User: An aspartate on a helix of my target, the diadenosine tetraphosphate (Ap4A) HIT family hydrolase from Marinomonas, has a nanobody's CDR2 loop gathered around it. What else makes up the interface?

Target: MFELDAVLQKDSVLIGDLKLCQVRLINNRNAPWVILVPKRAYVEEIHQLDHSDRIQLMAESCLMAETMQDLFSPDKLNVAAIGNKVRQLHLHHVARFEADECWPEPVWGKISSKHYSDQELADILQKFKRLLGDELIEPCNG

Starting nanobody: QVQLQESGGGLVQAGGSLRLSCAASGSMSKEPVNGWYRQAPGKQREFVAISARTSGDVAGSVKGRFTISRDNAKNTVYLQMNSLEPEDTAVYYCNVLGRGKIYWGQGTQVTVSA

Structure prediction before any mutation:
């Protein structure tokens, strides 16, 4: 049974569900940062997904990258799976700007952590939900 | 200091049309302007539309009447408002959420008379 890791739940806010992944916003206003968490139990690495899920993960990652490019116009996107602290597979997507806090370094260990305000959070979540639109699925309950 | 500027508001009779624009300038000229909100007197600010670089959406309450477009070269977003109703009377704001910070324009007043 799939269960989201407690650290991921604490450090992020749900945007919604795609076919394979739960989409979550990392709660750090210093960088637009989204994770995709494949809804599969006991998966820690991409190669542990079956073949169709690997293809689906890449499709959802590209969808996320397109959405973030569209919304933020970053100078670069960084996409990585880094599971040294949280072993559950989660694929990071980070919008990077040459003016950001730690360019050209990866953000891990290099940027300050600061939560979004409630207003900022409501705005960014609304924008992601609107842009993802029909790709977000609703629970099967009526 | 506000670096987003809305324009195109005004007084119009019900059934009329207005076109709002929002342009970013100065340090914000590269930040994509991508949200429209409105606030009527005594009410909470509400979502109206989003325009990302290649896509967009409008709130259900204005669907079919409002359309959104943008000129990416000018970093300018337009809100075409047709079939205006008195209930559309509000201050309309554009915003951007750049690098984790919200920036709002000063707003433009839209007044729809019966």
């Amino acid at each position: 049974m799939f269960e989201l890791d407690a650290v991921l739940q604490k450090d992020s806010v749900l945007i919604g569900d795609l076919k394979l992944c739960q989409v979550r916003l990392i709660n750090n206003r210093n960088a637009p940062w989204v994770i995709l968490v494949p809804k599969r139990a006991y998966v820690e690495e991409i190669h542990q997904l079956d073949h169709s899920d690997r293809i689906q993960l890449m499709a959802e990652s590209c969808l996320m990258a397109e959405t973030m490019q569209d919304l933020f116009s970053p100078d670069k996107l960084n996409v990585a799976a880094i599971g040294n602290k949280v072993r559950q597979l989660h694929l990071h997507h980070v919008a990077r700007f040459e003016a950001d806090e730690c360019w050209p370094e990866p953000v891990w260990g290099k940027i300050s952590s600061k939560h979004y305000s409630d207003q900022e959070l409501a705005d960014i979540l609304q924008k992601f939900k609107r842009l993802l639109g029909d790709e977000l699925i609703e629970p099967c309950n009526g | 200091q506000v670096q987003l500027q809305e324009s195109g508001g005004g007084l119009v009779q019900a059934g009329g049309s207005l076109r709002l624009s929002c342009a970013a300038s100065g340090s914000m000229s590269k930040e994509p302007v991508n949200g429209w909100y409105r606030q009527a007197p005594g009410k909470q600010r509400e979502f109206v539309a989003i325009s990302a670089r290649t896509s967009g959406d409008v709130a259900g309450s204005v669907k079919g009447r409002f359309t959104i477009s943008r000129d990416n070269a000018k970093n300018t977003v337009y809100l075409q408002m047709n079939s205006l109703e008195p209930e559309d009377t509000a201050v309309y704001y554009c915003n951007v959420l750049g690098r984790g910070k919200i920036y709002w324009g000063q707003g433009t007043q839209v007044t729809v008379s019966a």

Advisor: The structures and effects described here come from a structural model, so they are plausible predictions that no measurement has verified. Numbering is sequential along each chain, rather than by an antibody scheme.

That aspartate is target D70, which hydrogen-bonds to binder R53, T54 and S55. Target D123, K127 and R130 meet polar groups from the framework and loops, while CDR3 reaches target R29 and F97.

User: Trial 1 makes K30R, R99G and G100Y. Do they tighten or loosen the modelled complex?

Advisor: They tighten it, and this variant becomes the current lead. In CDR1, K30 has no steady partner, whereas R30 forms a salt bridge with target D75 and bonds to the backbone of target S73. In CDR3, G99 largely releases target F97, while Y100 lies against target N30, P32 and F97. Arginine's reach and tyrosine's broad ring may both help.

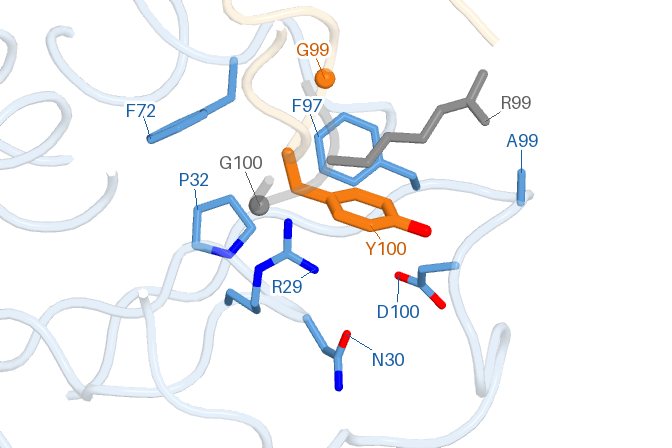
G100Y and R99G near target N30, P32 and F97, with the old binder laid onto the new pose, old side chains gray, new ones orange and target residues blue. Here and below, any dashes link polar atoms that lie close in one sampled model; the text goes by what most predictions agree on, which may be fewer bonds.

User: Would trial 2, with R30Q, T54N and I102N, bind less well than the current lead?

Advisor: Yes, far less well, by prediction. Neutral Q30 loses the salt bridge to target D75, N54 in CDR2 loses the hydrogen bonds to target D70, and N102 in CDR3 leaves target E120. Any of these could matter.

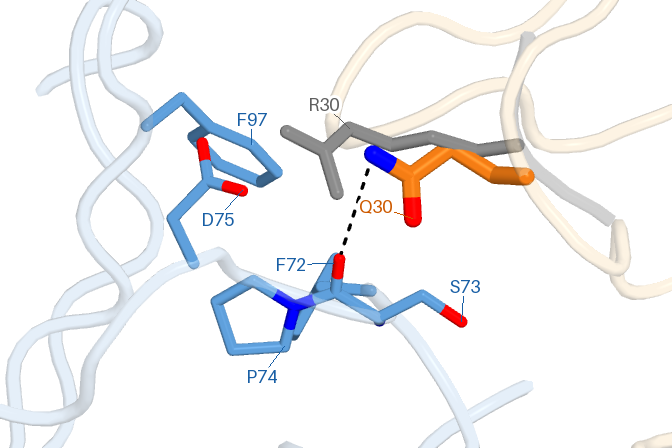
R30Q beside target S73, D75 and F97.

User: Do E31G, A52G and G99P in trial 3 compromise binding?

Advisor: Yes, predicted binding suffers greatly. G52 gives up alanine's packing against target L131, and although P99 meets target F97, binder Y100 leaves target P32. Position 31 in CDR1 stays peripheral. The new glycines may make their loops too flexible.

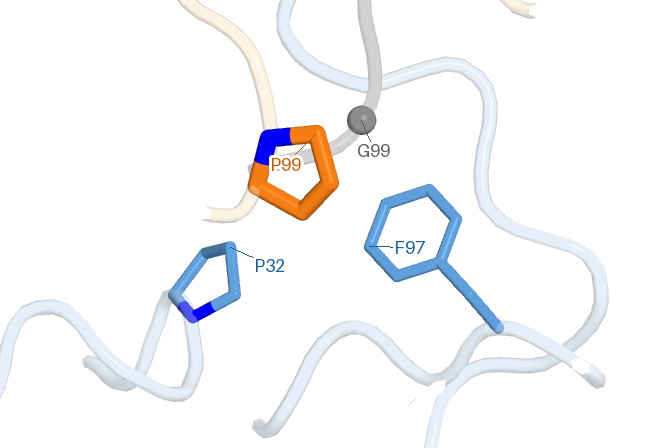
G99P near target P32 and F97, with the old binder laid onto the new pose.

User: Does trial 4, with T54Y, V58W and Y100N, bind more tightly or more loosely?

Advisor: Far more loosely, in the prediction. The mutations remove the hydroxyl bonded to target D70 and the ring against target P32 and F97, and add bulk near target R130. The variant has no reliable pose, so its contacts cannot explain the result.

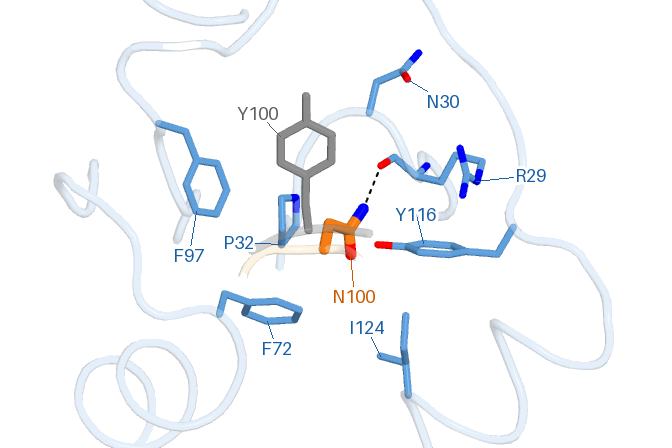
Y100N near target N30, P32 and F97.

User: Is trial 5, with V33T, A52T and T54K, a gain, a loss or neutral?

Advisor: A predicted gain, and it becomes the current lead. In CDR1, T33 keeps valine's packing against target L71, adds a hydrogen bond to that backbone and meets target K127. T52 keeps alanine's contact with target L131 and bonds to target D70. K54 retains its backbone bond to that aspartate, though the bonds from binder R53, S55 and the old T54 hydroxyl disappear. Threonine plausibly suits 33 and 52 because it can pack and hydrogen-bond at once.

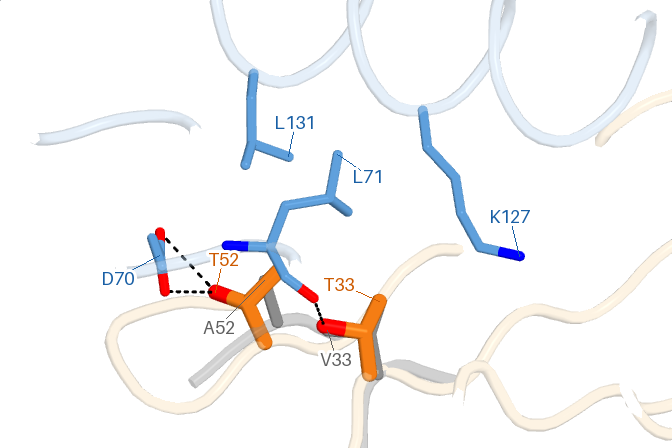
V33T and A52T against target D70, L71, K127 and L131.

User: Do E31S, K54Y and G99Y in trial 6 tighten or loosen the complex?

Advisor: They loosen the modelled complex greatly. S31 loses the backbone bond to target S73, while Y54 holds target D70 much as lysine does. Y99 gains target F97, but binder L97 and I102 leave target I124, suggesting that the ring displaces CDR3.

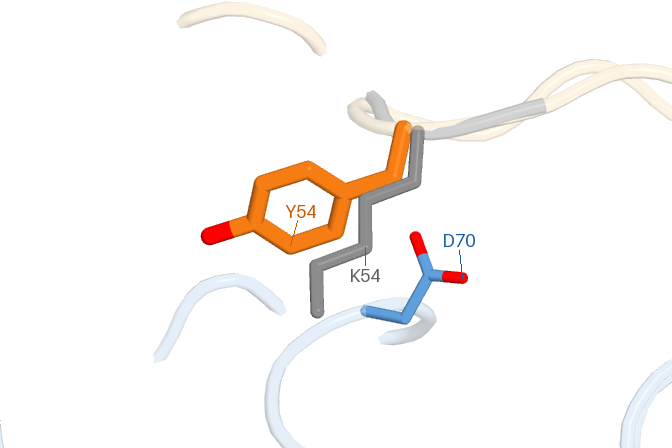
K54Y beside target D70.

User: Would trial 7, with E31Q, T33Y and S55Y, bind less well?

Advisor: Yes, it is expected to bind much less well. Q31 and Y33 lose the hydrogen bonds to target S73 and L71, respectively. Y55 reaches target R130 and L131, which serine does not, but that apparently cannot compensate.

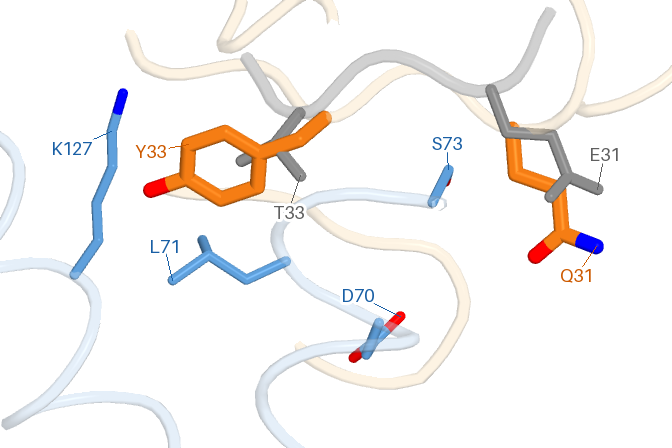
T33Y and E31Q near target L71, S73 and K127.

User: Trial 8 brings R53E, K54D and V58A. Is binding compromised?

Advisor: Yes, severely, in the model. CDR2 trades positive charges for negative ones near target D70, with D54 especially close, so repulsion is a likely contributor. A58 also loses the backbone bond to target R130.

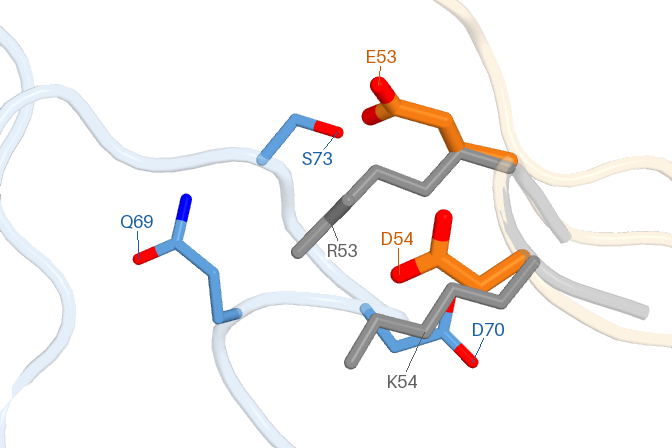
K54D and R53E near target Q69, D70 and S73.

User: With I50V, T52P and S55I, is binding in trial 9 tighter or looser?

Advisor: Much looser, as computed. V50 keeps target K127 and adds target L131, while I55 finds no steady partner. P52 packs as threonine does but cannot donate a hydrogen bond to target D70, which may be the cost.

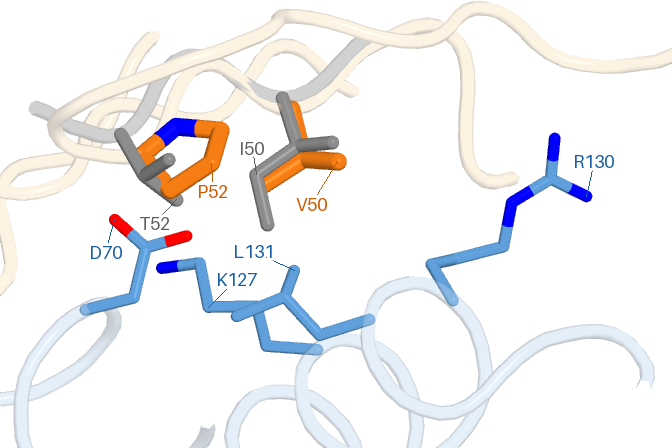
I50V and T52P near target D70, K127 and L131.

User: Label trial 10, with R53Y, L97I and G99S, as gain, loss or neutral.

Advisor: A large predicted loss. In CDR3, I97 keeps target L71 and F72 but trades target I124 for K127, so side-chain shape may matter here. S99 gains packing against target F97, Y53 stays peripheral, and binder K54 loses its backbone bond to target D70.

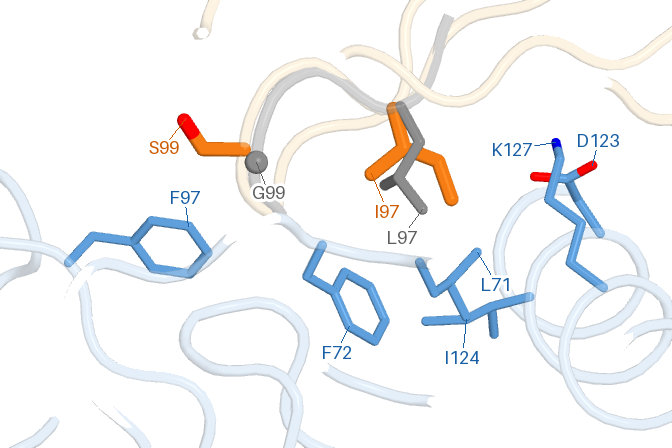
L97I and G99S among target L71, F72, F97 and I124.

User: Does trial 11, with T52V, D57S and Y100M, tighten or loosen the complex?

Advisor: It loosens the predicted complex sharply. V52 mimics threonine's shape without the hydroxyl that bonds to target D70. S57 in CDR2 forfeits the salt bridge to target R130, and M100 keeps target P32 and F97 but misses N30.

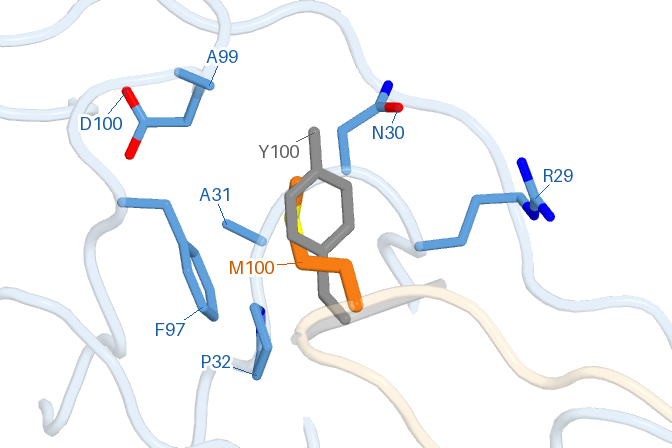
Y100M near target N30, P32 and F97.

User: Would T52R, K54N and L97Y in trial 12 weaken binding?

Advisor: Yes, predicted binding is weaker. R52 forms a salt bridge with target D70, and Y97 keeps leucine's packing partners. However, N54 lets go of that aspartate, and binder E31 and T33 lose their bonds to target S73 and L71, perhaps outweighing the new charge pairing.

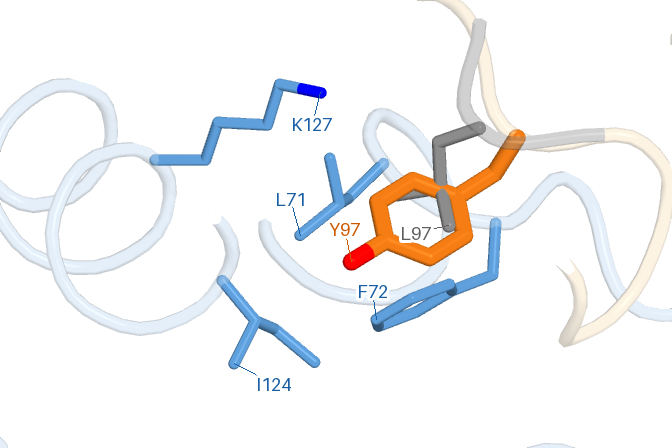
L97Y among target L71, F72, I124 and K127.

User: Does trial 13, with D57L, L97F and Y100Q, compromise binding?

Advisor: Yes, heavily, by prediction. L57 touches target R130 but cannot pair with its charge, and F97 on the binder loses leucine's contact with target I124. Q100 bonds to the backbone of target N30 but no longer covers target P32.

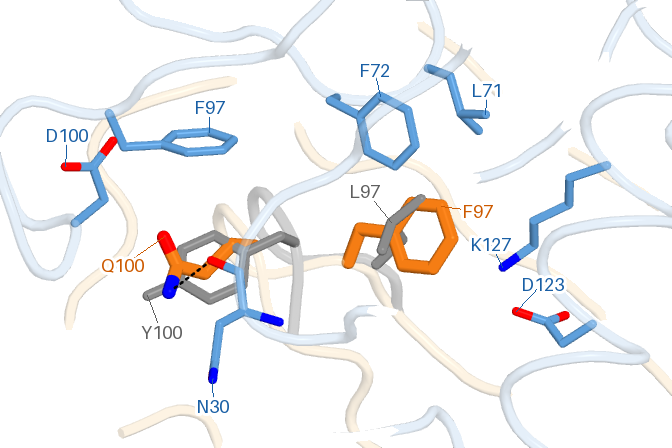
Y100Q and L97F near target N30, L71, F72 and F97.

User: Does trial 14, with E31T, G99F and Y100H, bind more tightly or more loosely?

Advisor: Far more loosely, in the model. T31 loses the backbone bond to target S73. F99 takes up target F97 while H100 leaves it, and binder L97 and I102 come away from target I124, again suggesting a displaced CDR3.

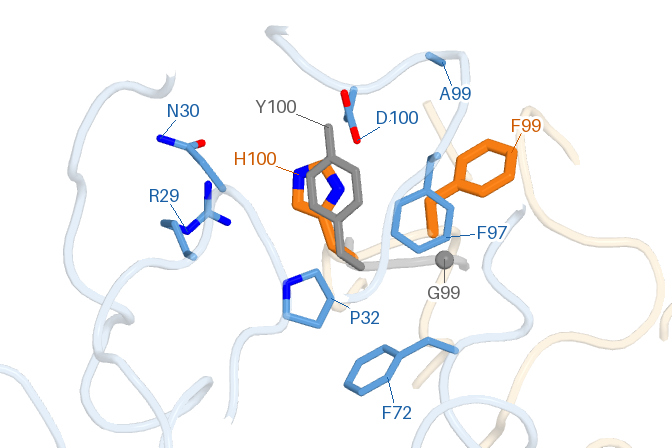
Y100H and G99F near target N30, P32 and F97.

User: Trial 15 makes T52P, G99K and Y100E. Gain, loss or neutral?

Advisor: A large computed loss. The hydroxyl facing target D70 and the ring covering target P32 are gone, and the CDR3 tip gains charged side chains. The pose is too uncertain to say what they touch.

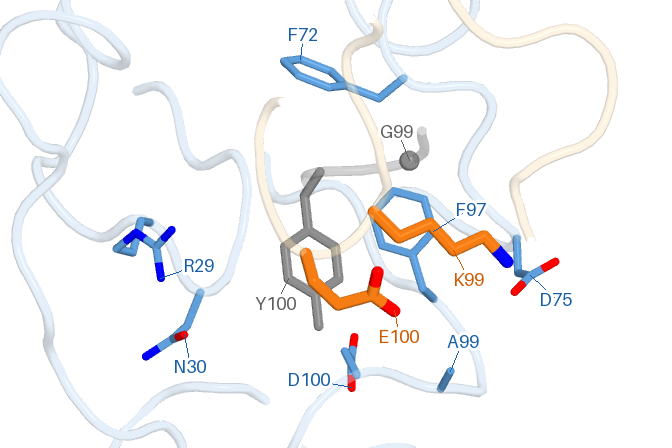
Y100E and G99K near target R29, F97 and D100, with the variant laid onto the earlier design's pose.

User: Do R53Q, L97Y and I102R in trial 16 tighten or loosen the complex?

Advisor: They are predicted to loosen it greatly. In the current lead, binder R53 only grazes the target, while L97 and I102 rest against target I124. Larger, more polar replacements may fit poorly there, but no dependable pose is available to show it.

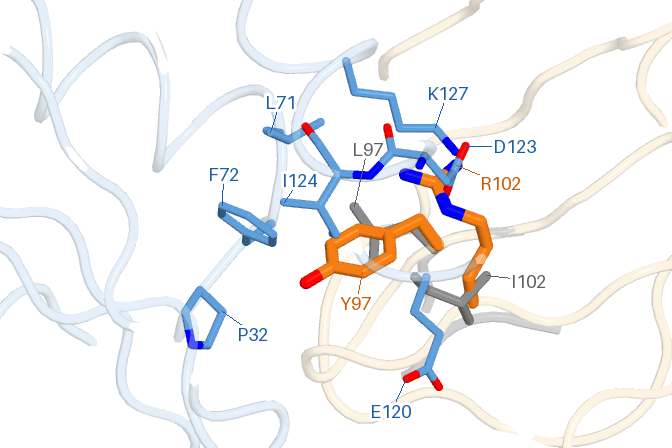
L97Y and I102R near target L71, E120 and I124, with the variant laid onto the earlier design's pose.

User: Which design is best overall?

Advisor: The trial 5 design, carrying K30R, V33T, A52T, T54K, R99G and G100Y. It is predicted to bind far better than the start, with a confidently modelled interface.

Final nanobody: QVQLQESGGGLVQAGGSLRLSCAASGSMSREPTNGWYRQAPGKQREFVAISTRKSGDVAGSVKGRFTISRDNAKNTVYLQMNSLEPEDTAVYYCNVLGGYKIYWGQGTQVTVSA

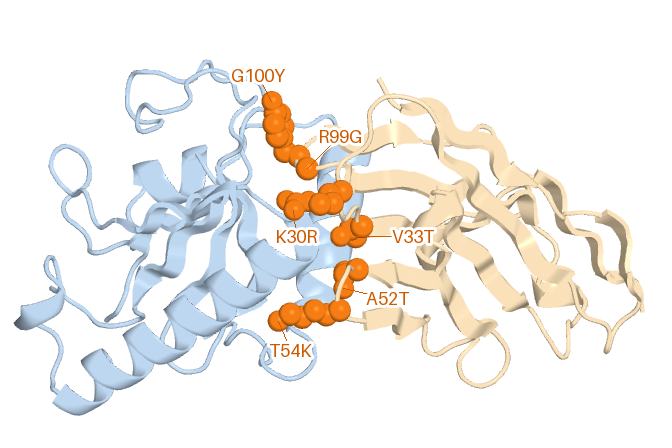
The whole final complex, with the target pale blue, the binder pale orange and side chains that differ from the start as orange spheres.

User: What does this target want from a binder?

Advisor: The mutations come in groups, so preferences at single positions are inferences. The predictions favor small side chains that both pack and hydrogen-bond at binder 33 and 52, with threonines facing target L71 and D70. They favor an acid at binder 57 for target R130, and possibly arginine at binder 30, although its salt bridge is not a steady part of the final interface.

In CDR3, they favor leucine at 97 against target L71, F72 and I124, isoleucine at 102 alongside it, glycine at 99, and tyrosine at 100 across target N30, P32 and F97. Binder Y37, F47, N95 and W104 hold the target's helical stretch from Q119 to R130, though no trial varies them.

The predictions disfavor acids near target D70, larger residues at binder 99, and changes that pull CDR3 off target I124, even when new contacts appear elsewhere.